# Fitting a nanobody to the helix and strand of a cupin

How does a binder grip a surface made largely of small side chains, nonpolar patches and exposed backbone? This site on a cupin from Streptomycetaceae poses that problem across an N-terminal loop, a short helix and the edge of a strand.

Target sequence: MNAVDIRSTAAGLPHAWHSLPLGQVGKATVKVLRMDGRPMATETHDTPEALMVIDGTLHLRADDIEVDVHAGQMYLVEAGIAHAVRPGSHGTLVIVDIGGHPPTRPETTTGHPEHSCAP

Starting nanobody: EVQLVESGGGVVQPGGSLRLSCAASGSTSSIILMYWYRQAAGIERELIATIDEDGITRYVDSVKGRFTISRDNSENTMYLQMNSLRAEDTGLYYCAALTISGFVASMYWGQGTLVTVSS

All structures and changes in binding described here come from computation, not experiment. Residues are numbered sequentially along each chain, without an antibody numbering scheme.

At the start, the nanobody's CDR3 pairs with the backbone of target Leu22 and Gly23, while CDR1, CDR2 and the framework meet the helix from Ser8 to Gly12. Each trial modifies the best design so far, called the reference, and is compared with it.

## The helix face and the CDR3 loop

Trial 1 changes binder Arg58 to Gln in CDR2. The arginine hydrogen-bonds to the backbone of target Ala11 and lies against target Arg34, another positive residue. Predicted binding is weaker, and the variant has no reliable placement. Removing the like charge apparently does not make up for losing the arginine's contacts.

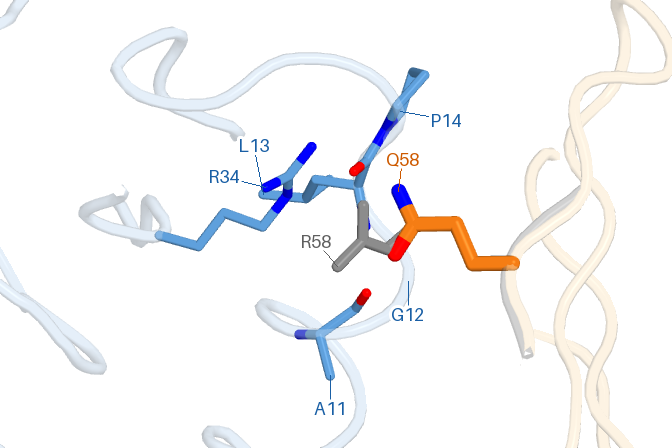
Arg58 to Gln is overlaid on the reference pose near target Ala11 and Arg34, with the old side chain gray, the new one orange and target residues blue. Throughout, dashed lines are the polar contacts of just the one model drawn; a bond that most other predictions lack is treated as absent in the text.

Trial 2 combines binder Tyr35 to Arg in CDR1 with Ile100 to Leu, Phe103 to Leu and Tyr108 to Val in CDR3. On the target, Leu20 meets the isoleucine, Pro21, Gly23 and Gln24 meet the phenylalanine, and the helix and Asn2 just graze the tyrosines. Predicted affinity decreases. The pose is uncertain, and no single replacement can be blamed.

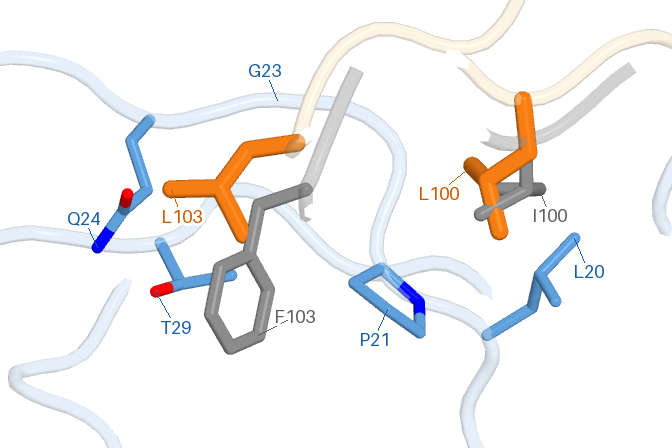
Phe103 to Leu and Ile100 to Leu are overlaid on the reference pose beside target Leu20, Pro21 and Gln24.

Trial 3 changes binder Ile32 to Val in CDR1, Glu53 to Ile and Asp54 to Glu in CDR2, and Met107 to Gln in CDR3. Ile32 touches target Leu20, the backbone of Met107 hydrogen-bonds to target Asn2, and the other two have no lasting contact. Predicted binding is stronger, and this variant becomes the reference.

Gln107 keeps the backbone bond, rests against target Val4 and adds a hydrogen bond to the backbone of target Asp5. Binder Tyr108 settles against target Asn2, while positions 32, 53 and 54 make no stable contact. An amide suits exposed backbone, but the gain belongs to the four replacements together.

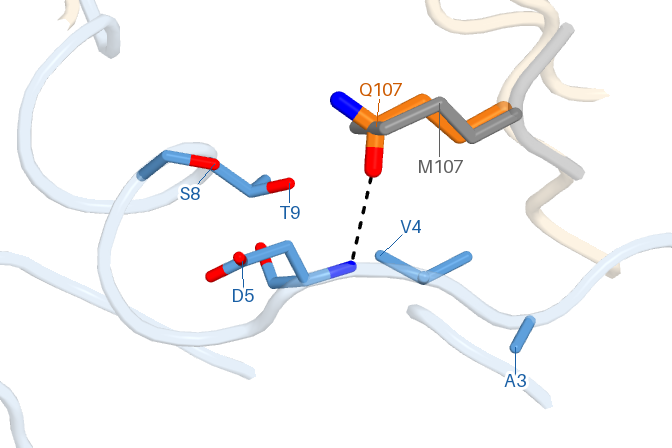
Met107 to Gln is shown with target Val4 and Asp5.

Trial 4 changes binder Arg58 to Tyr. Here the arginine bonds to the backbone of target Ala11 and touches target Pro14 and Arg34. Predicted affinity increases greatly, and the tyrosine is carried forward.

Tyr58 lies against target Ala11, and neighboring contacts rearrange. Binder Leu33, Tyr35 and Tyr37 gain contacts with target Thr9, Ser8 and Asp5 respectively, the last a hydrogen bond. Binder Leu47 leaves target Ala11, and binder Thr50 loses a hydrogen bond to target Gly12. Since glutamine also removed the charge, the benefit probably depends on the ring and on how it seats the helix.

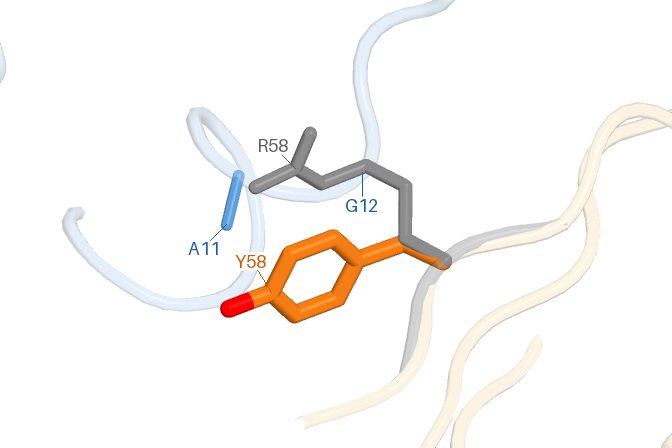
Arg58 to Tyr is shown near target Ala11 and Gly12, with the earlier binder overlaid on the new pose.

## The strand edge and the rim

Trial 5 changes binder Phe103 to Gln. The phenylalanine touches target Pro21, Gln24, Pro102 and Pro103, and its backbone pairs with target Gly23. The result is much weaker predicted binding. Glutamine preserves the pairing and hydrogen-bonds to target Gln24, but gives up the packing. Aromatic rings stack well against prolines, and a polar bond seems a poor substitute.

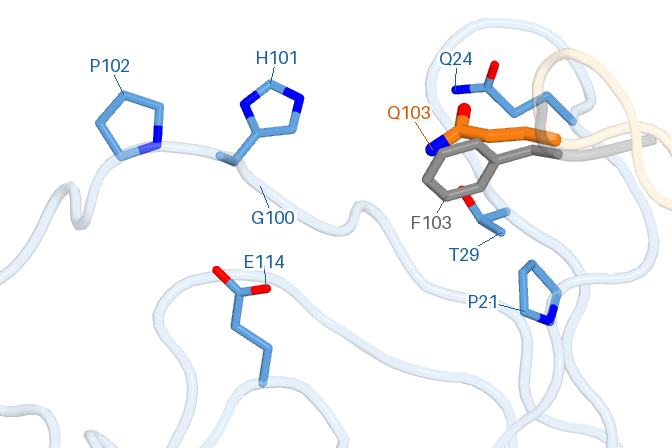
Phe103 to Gln is shown among target Pro21, Gln24 and Pro102.

Trial 6, binder Tyr108 to Phe, removes the hydroxyl from a ring that touches target Asn2. Predicted affinity is essentially unchanged, and the reference keeps tyrosine. Phenylalanine makes the same contact, suggesting that the hydroxyl contributes little.

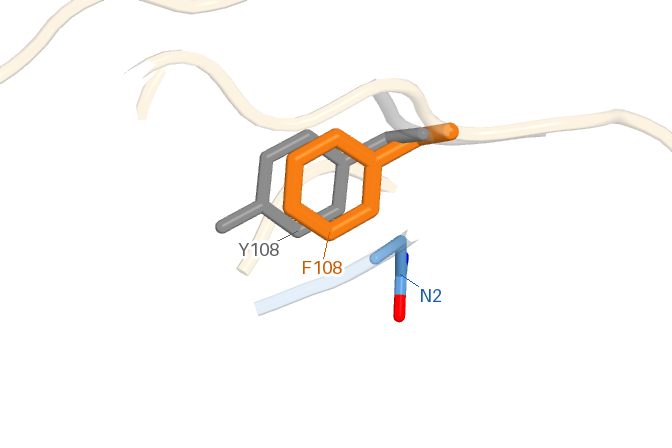
Tyr108 to Phe is shown beside target Asn2.

Trial 7 changes binder Glu54 to Asp, restoring the starting residue at a position with no persistent target contact. Predicted affinity decreases sharply. Aspartate makes no such contact either, yet the contacts gained by binder Leu33, Tyr35 and Tyr37 in trial 4 disappear. Binder Thr50 again bonds to target Gly12, and binder Asp52 touches target Pro14. The nanobody appears to shift, although the local contacts do not explain why.

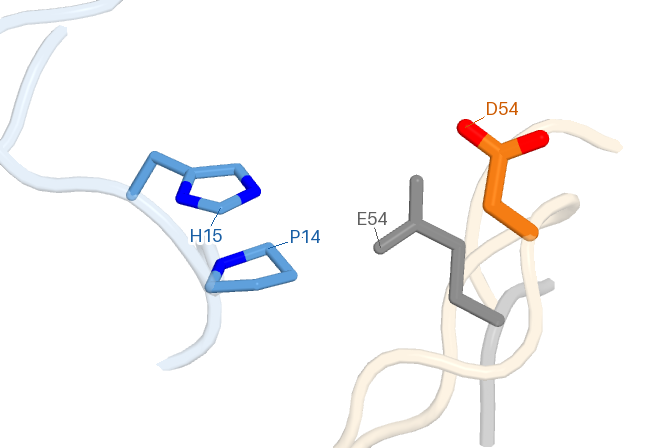
Glu54 to Asp is shown with target Pro14 and His15.

## Around the target's N-terminal segment

Trial 8 changes binder Leu33 to Val, Ile56 to Thr, Leu98 to Ile and Tyr108 to Gly, spanning all three CDRs. Leu33 touches target Thr9 and Gly12, and the others touch target Pro14, Val4 and Asn2 respectively. Predicted binding is far weaker, with no dependable pose. Trimming or reshaping several packing side chains probably loosens the fit, though their effects cannot be separated.

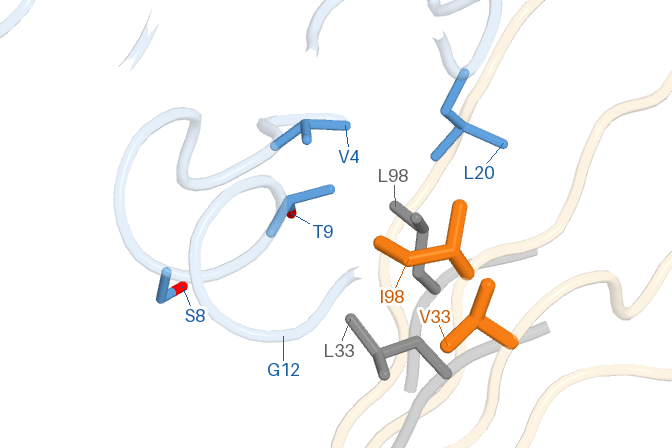
Leu98 to Ile and Leu33 to Val are shown near target Val4, Thr9 and Gly12.

Trial 9 changes binder Gln107 to Leu. The glutamine touches target Val4 and hydrogen-bonds with target Asn2 and Asp5. A large decrease in predicted affinity follows, and the complex is poorly defined. Leucine's side chain cannot bond to the target backbone. Neither could the starting methionine form that bond, yet it gave a defined interface, so branching may also matter.

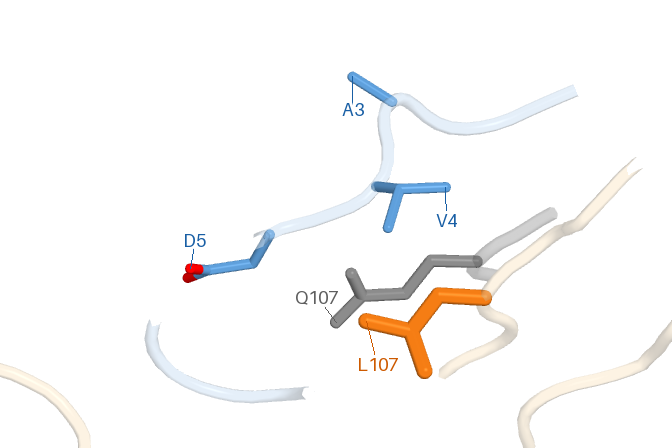
Gln107 to Leu is shown beside target Ala3, Val4 and Asp5.

Trial 10 changes the same binder residue beside target Val4 and Asp5, Gln107 to Val. Predicted binding is much weaker, and no clear arrangement emerges. Valine is short, branched and nonpolar, which supports the inference that this position favors a flexible side chain with a polar tip.

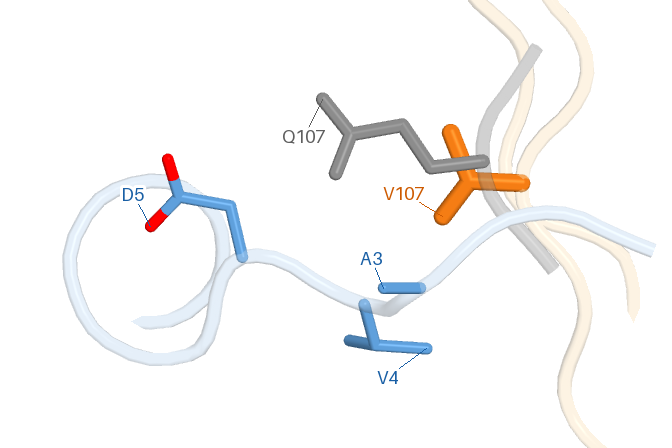
Gln107 to Val is shown beside target Ala3, Val4 and Asp5.

Trial 11 changes binder Tyr35 to Glu. The tyrosine now rests on target Ser8 and hydrogen-bonds to target Thr9. Predicted affinity decreases steeply, leaving the new contacts uncertain. Glutamate probably covers less of the helix, and its charge would be costly to bury against neutral residues.

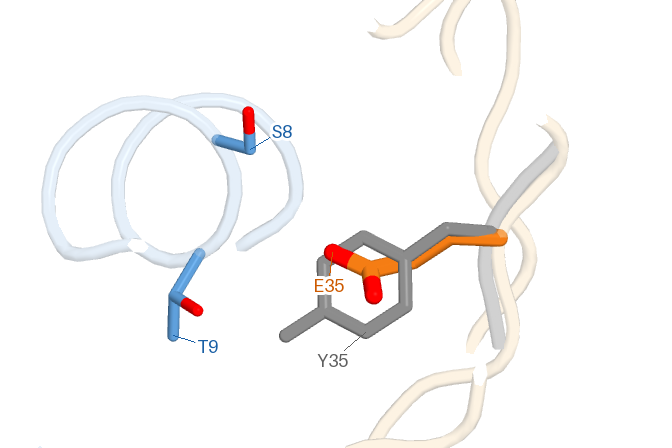
Tyr35 to Glu is overlaid on the reference pose at target Ser8 and Thr9.

## Along the strand and the neighboring helix

Trial 12, binder Val104 to Leu, enlarges a CDR3 residue that touches target Met1. Predicted binding becomes far weaker. Leucine still reaches Met1, and binder Tyr35 gains packing against target Thr9. However, binder Leu33 parts from target Thr9, Tyr58 parts from target Ala11, and Tyr37 loses its hydrogen bond to target Asp5. The extra bulk may tilt the nanobody on the helix.

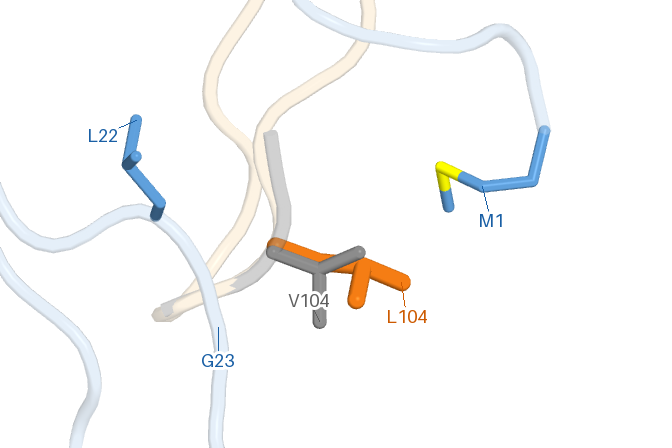
Val104 to Leu is shown with target Met1, Leu22 and Gly23.

Trial 13 combines binder Tyr35 to Asn, Ala105 to Trp, Ser106 to Tyr and Gln107 to Phe. On the target, the tyrosine contacts Ser8 and Thr9, the alanine pairs with Leu22, the serine bonds to the Asn2 backbone, and the glutamine engages Asn2, Val4 and Asp5. Predicted affinity decreases greatly, and the binder cannot be placed reliably. Crowding by three consecutive aromatic residues and lost hydrogen bonds are both plausible causes.

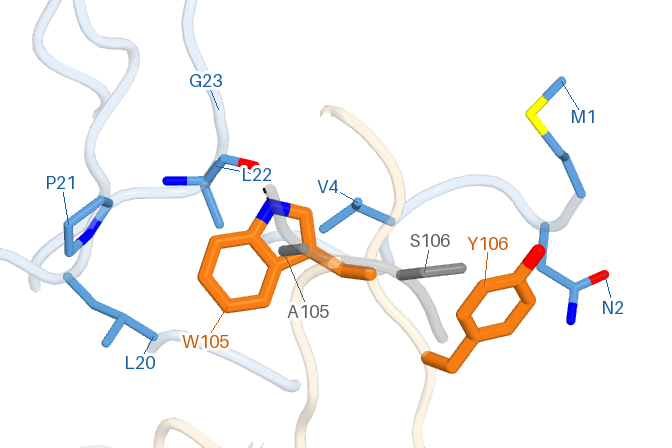
Ala105 to Trp and Ser106 to Tyr are shown near target Asn2, Val4 and Leu22.

Trial 14 changes only binder Ala105 to Met. The alanine nestles against target Leu22 while their backbones hydrogen-bond. Predicted binding is much weaker, without a well-defined pose. Backbone pairing holds the chains close, probably leaving too little room for methionine or for the tryptophan of trial 13.

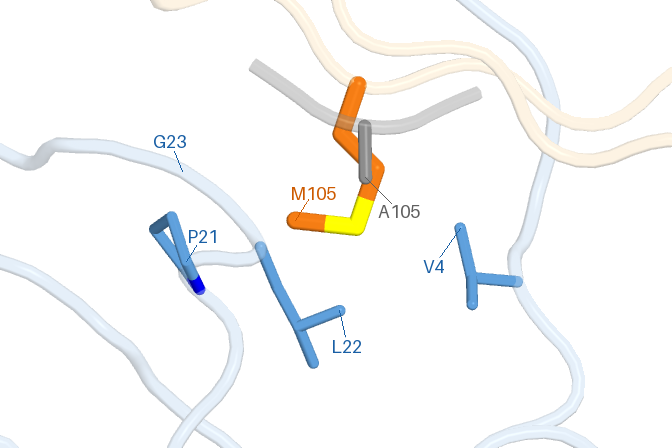
Ala105 to Met is overlaid on the reference pose near target Val4 and Leu22.

Trial 15 changes binder Leu33 to Ser in CDR1, where the leucine covers target Thr9 and Gly12. The decrease in predicted affinity is large, and the binding geometry becomes uncertain. Glycine leaves an open patch on a helix, which a small polar serine probably cannot fill.

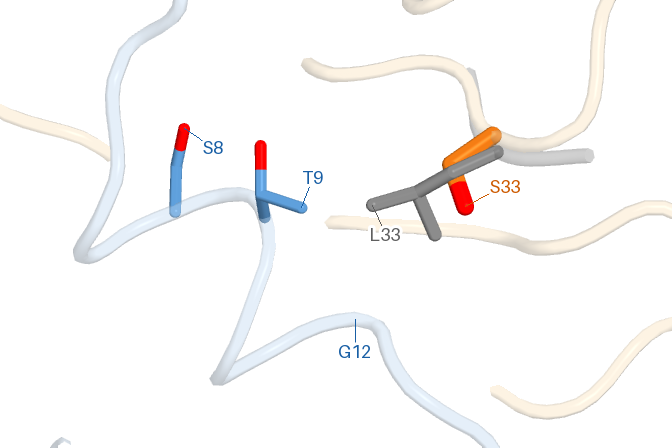
Leu33 to Ser is shown with target Ser8, Thr9 and Gly12.

Trial 16 changes binder Ile100 to Leu in CDR3, where the isoleucine touches target Leu20. Predicted binding is stronger, and the replacement is kept. Leucine contacts target Pro21 instead, so moving the branch point may improve the fit along the strand. This replacement was also part of trial 2, which suggests that the loss there arose from its companions or from the different background.

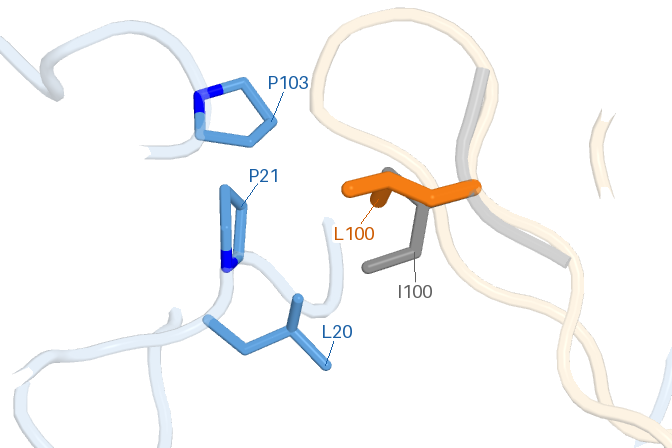
Ile100 to Leu is shown near target Leu20, Pro21 and Pro103.

## The whole interface

The best design overall comes from trial 16. It carries Ile32 to Val, Glu53 to Ile, Asp54 to Glu, Arg58 to Tyr, Ile100 to Leu and Met107 to Gln. Its interface is modelled with confidence, and its predicted binding is far stronger than that of the starting nanobody.

Final nanobody: EVQLVESGGGVVQPGGSLRLSCAASGSTSSIVLMYWYRQAAGIERELIATIDIEGITYYVDSVKGRFTISRDNSENTMYLQMNSLRAEDTGLYYCAALTLSGFVASQYWGQGTLVTVSS

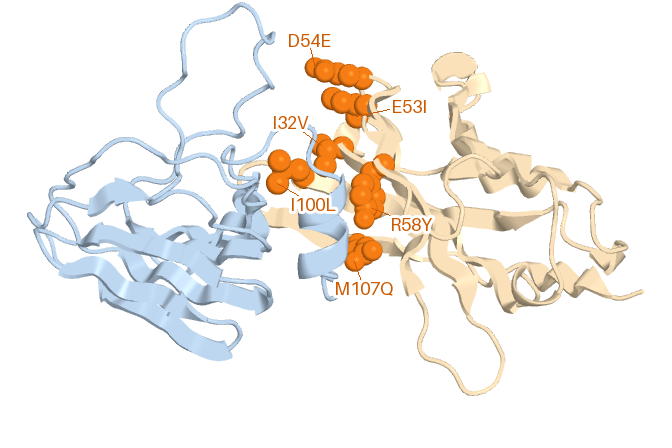
The final complex is shown with the target pale blue, the binder pale orange and the side chains that differ from the start as orange spheres.

Against the target's helix, the predictions favor large, uncharged binder side chains: Leu33 over target Thr9 and Gly12, Tyr35 on target Ser8 and Thr9, and Tyr58 on target Ala11. Framework Tyr37, which was never varied, adds hydrogen bonds to target Asp5 and Ser8.

Along the strand, they favor backbone pairing through binder positions 103 and 105, with an aromatic ring at 103, a small alanine at 105 and leucine at 100 beside target Pro21. At the N-terminal loop, they favor a compact valine at binder position 104 and glutamine at 107, while either tyrosine or phenylalanine serves at 108.

In the binder, the predictions argue against serine at 33, a charge at 35, glutamine at 58 or 103, added bulk at 104 or 105, and branched nonpolar residues at 107. They also prefer glutamate to aspartate at 54, so a position without lasting target contact should not be assumed free to change.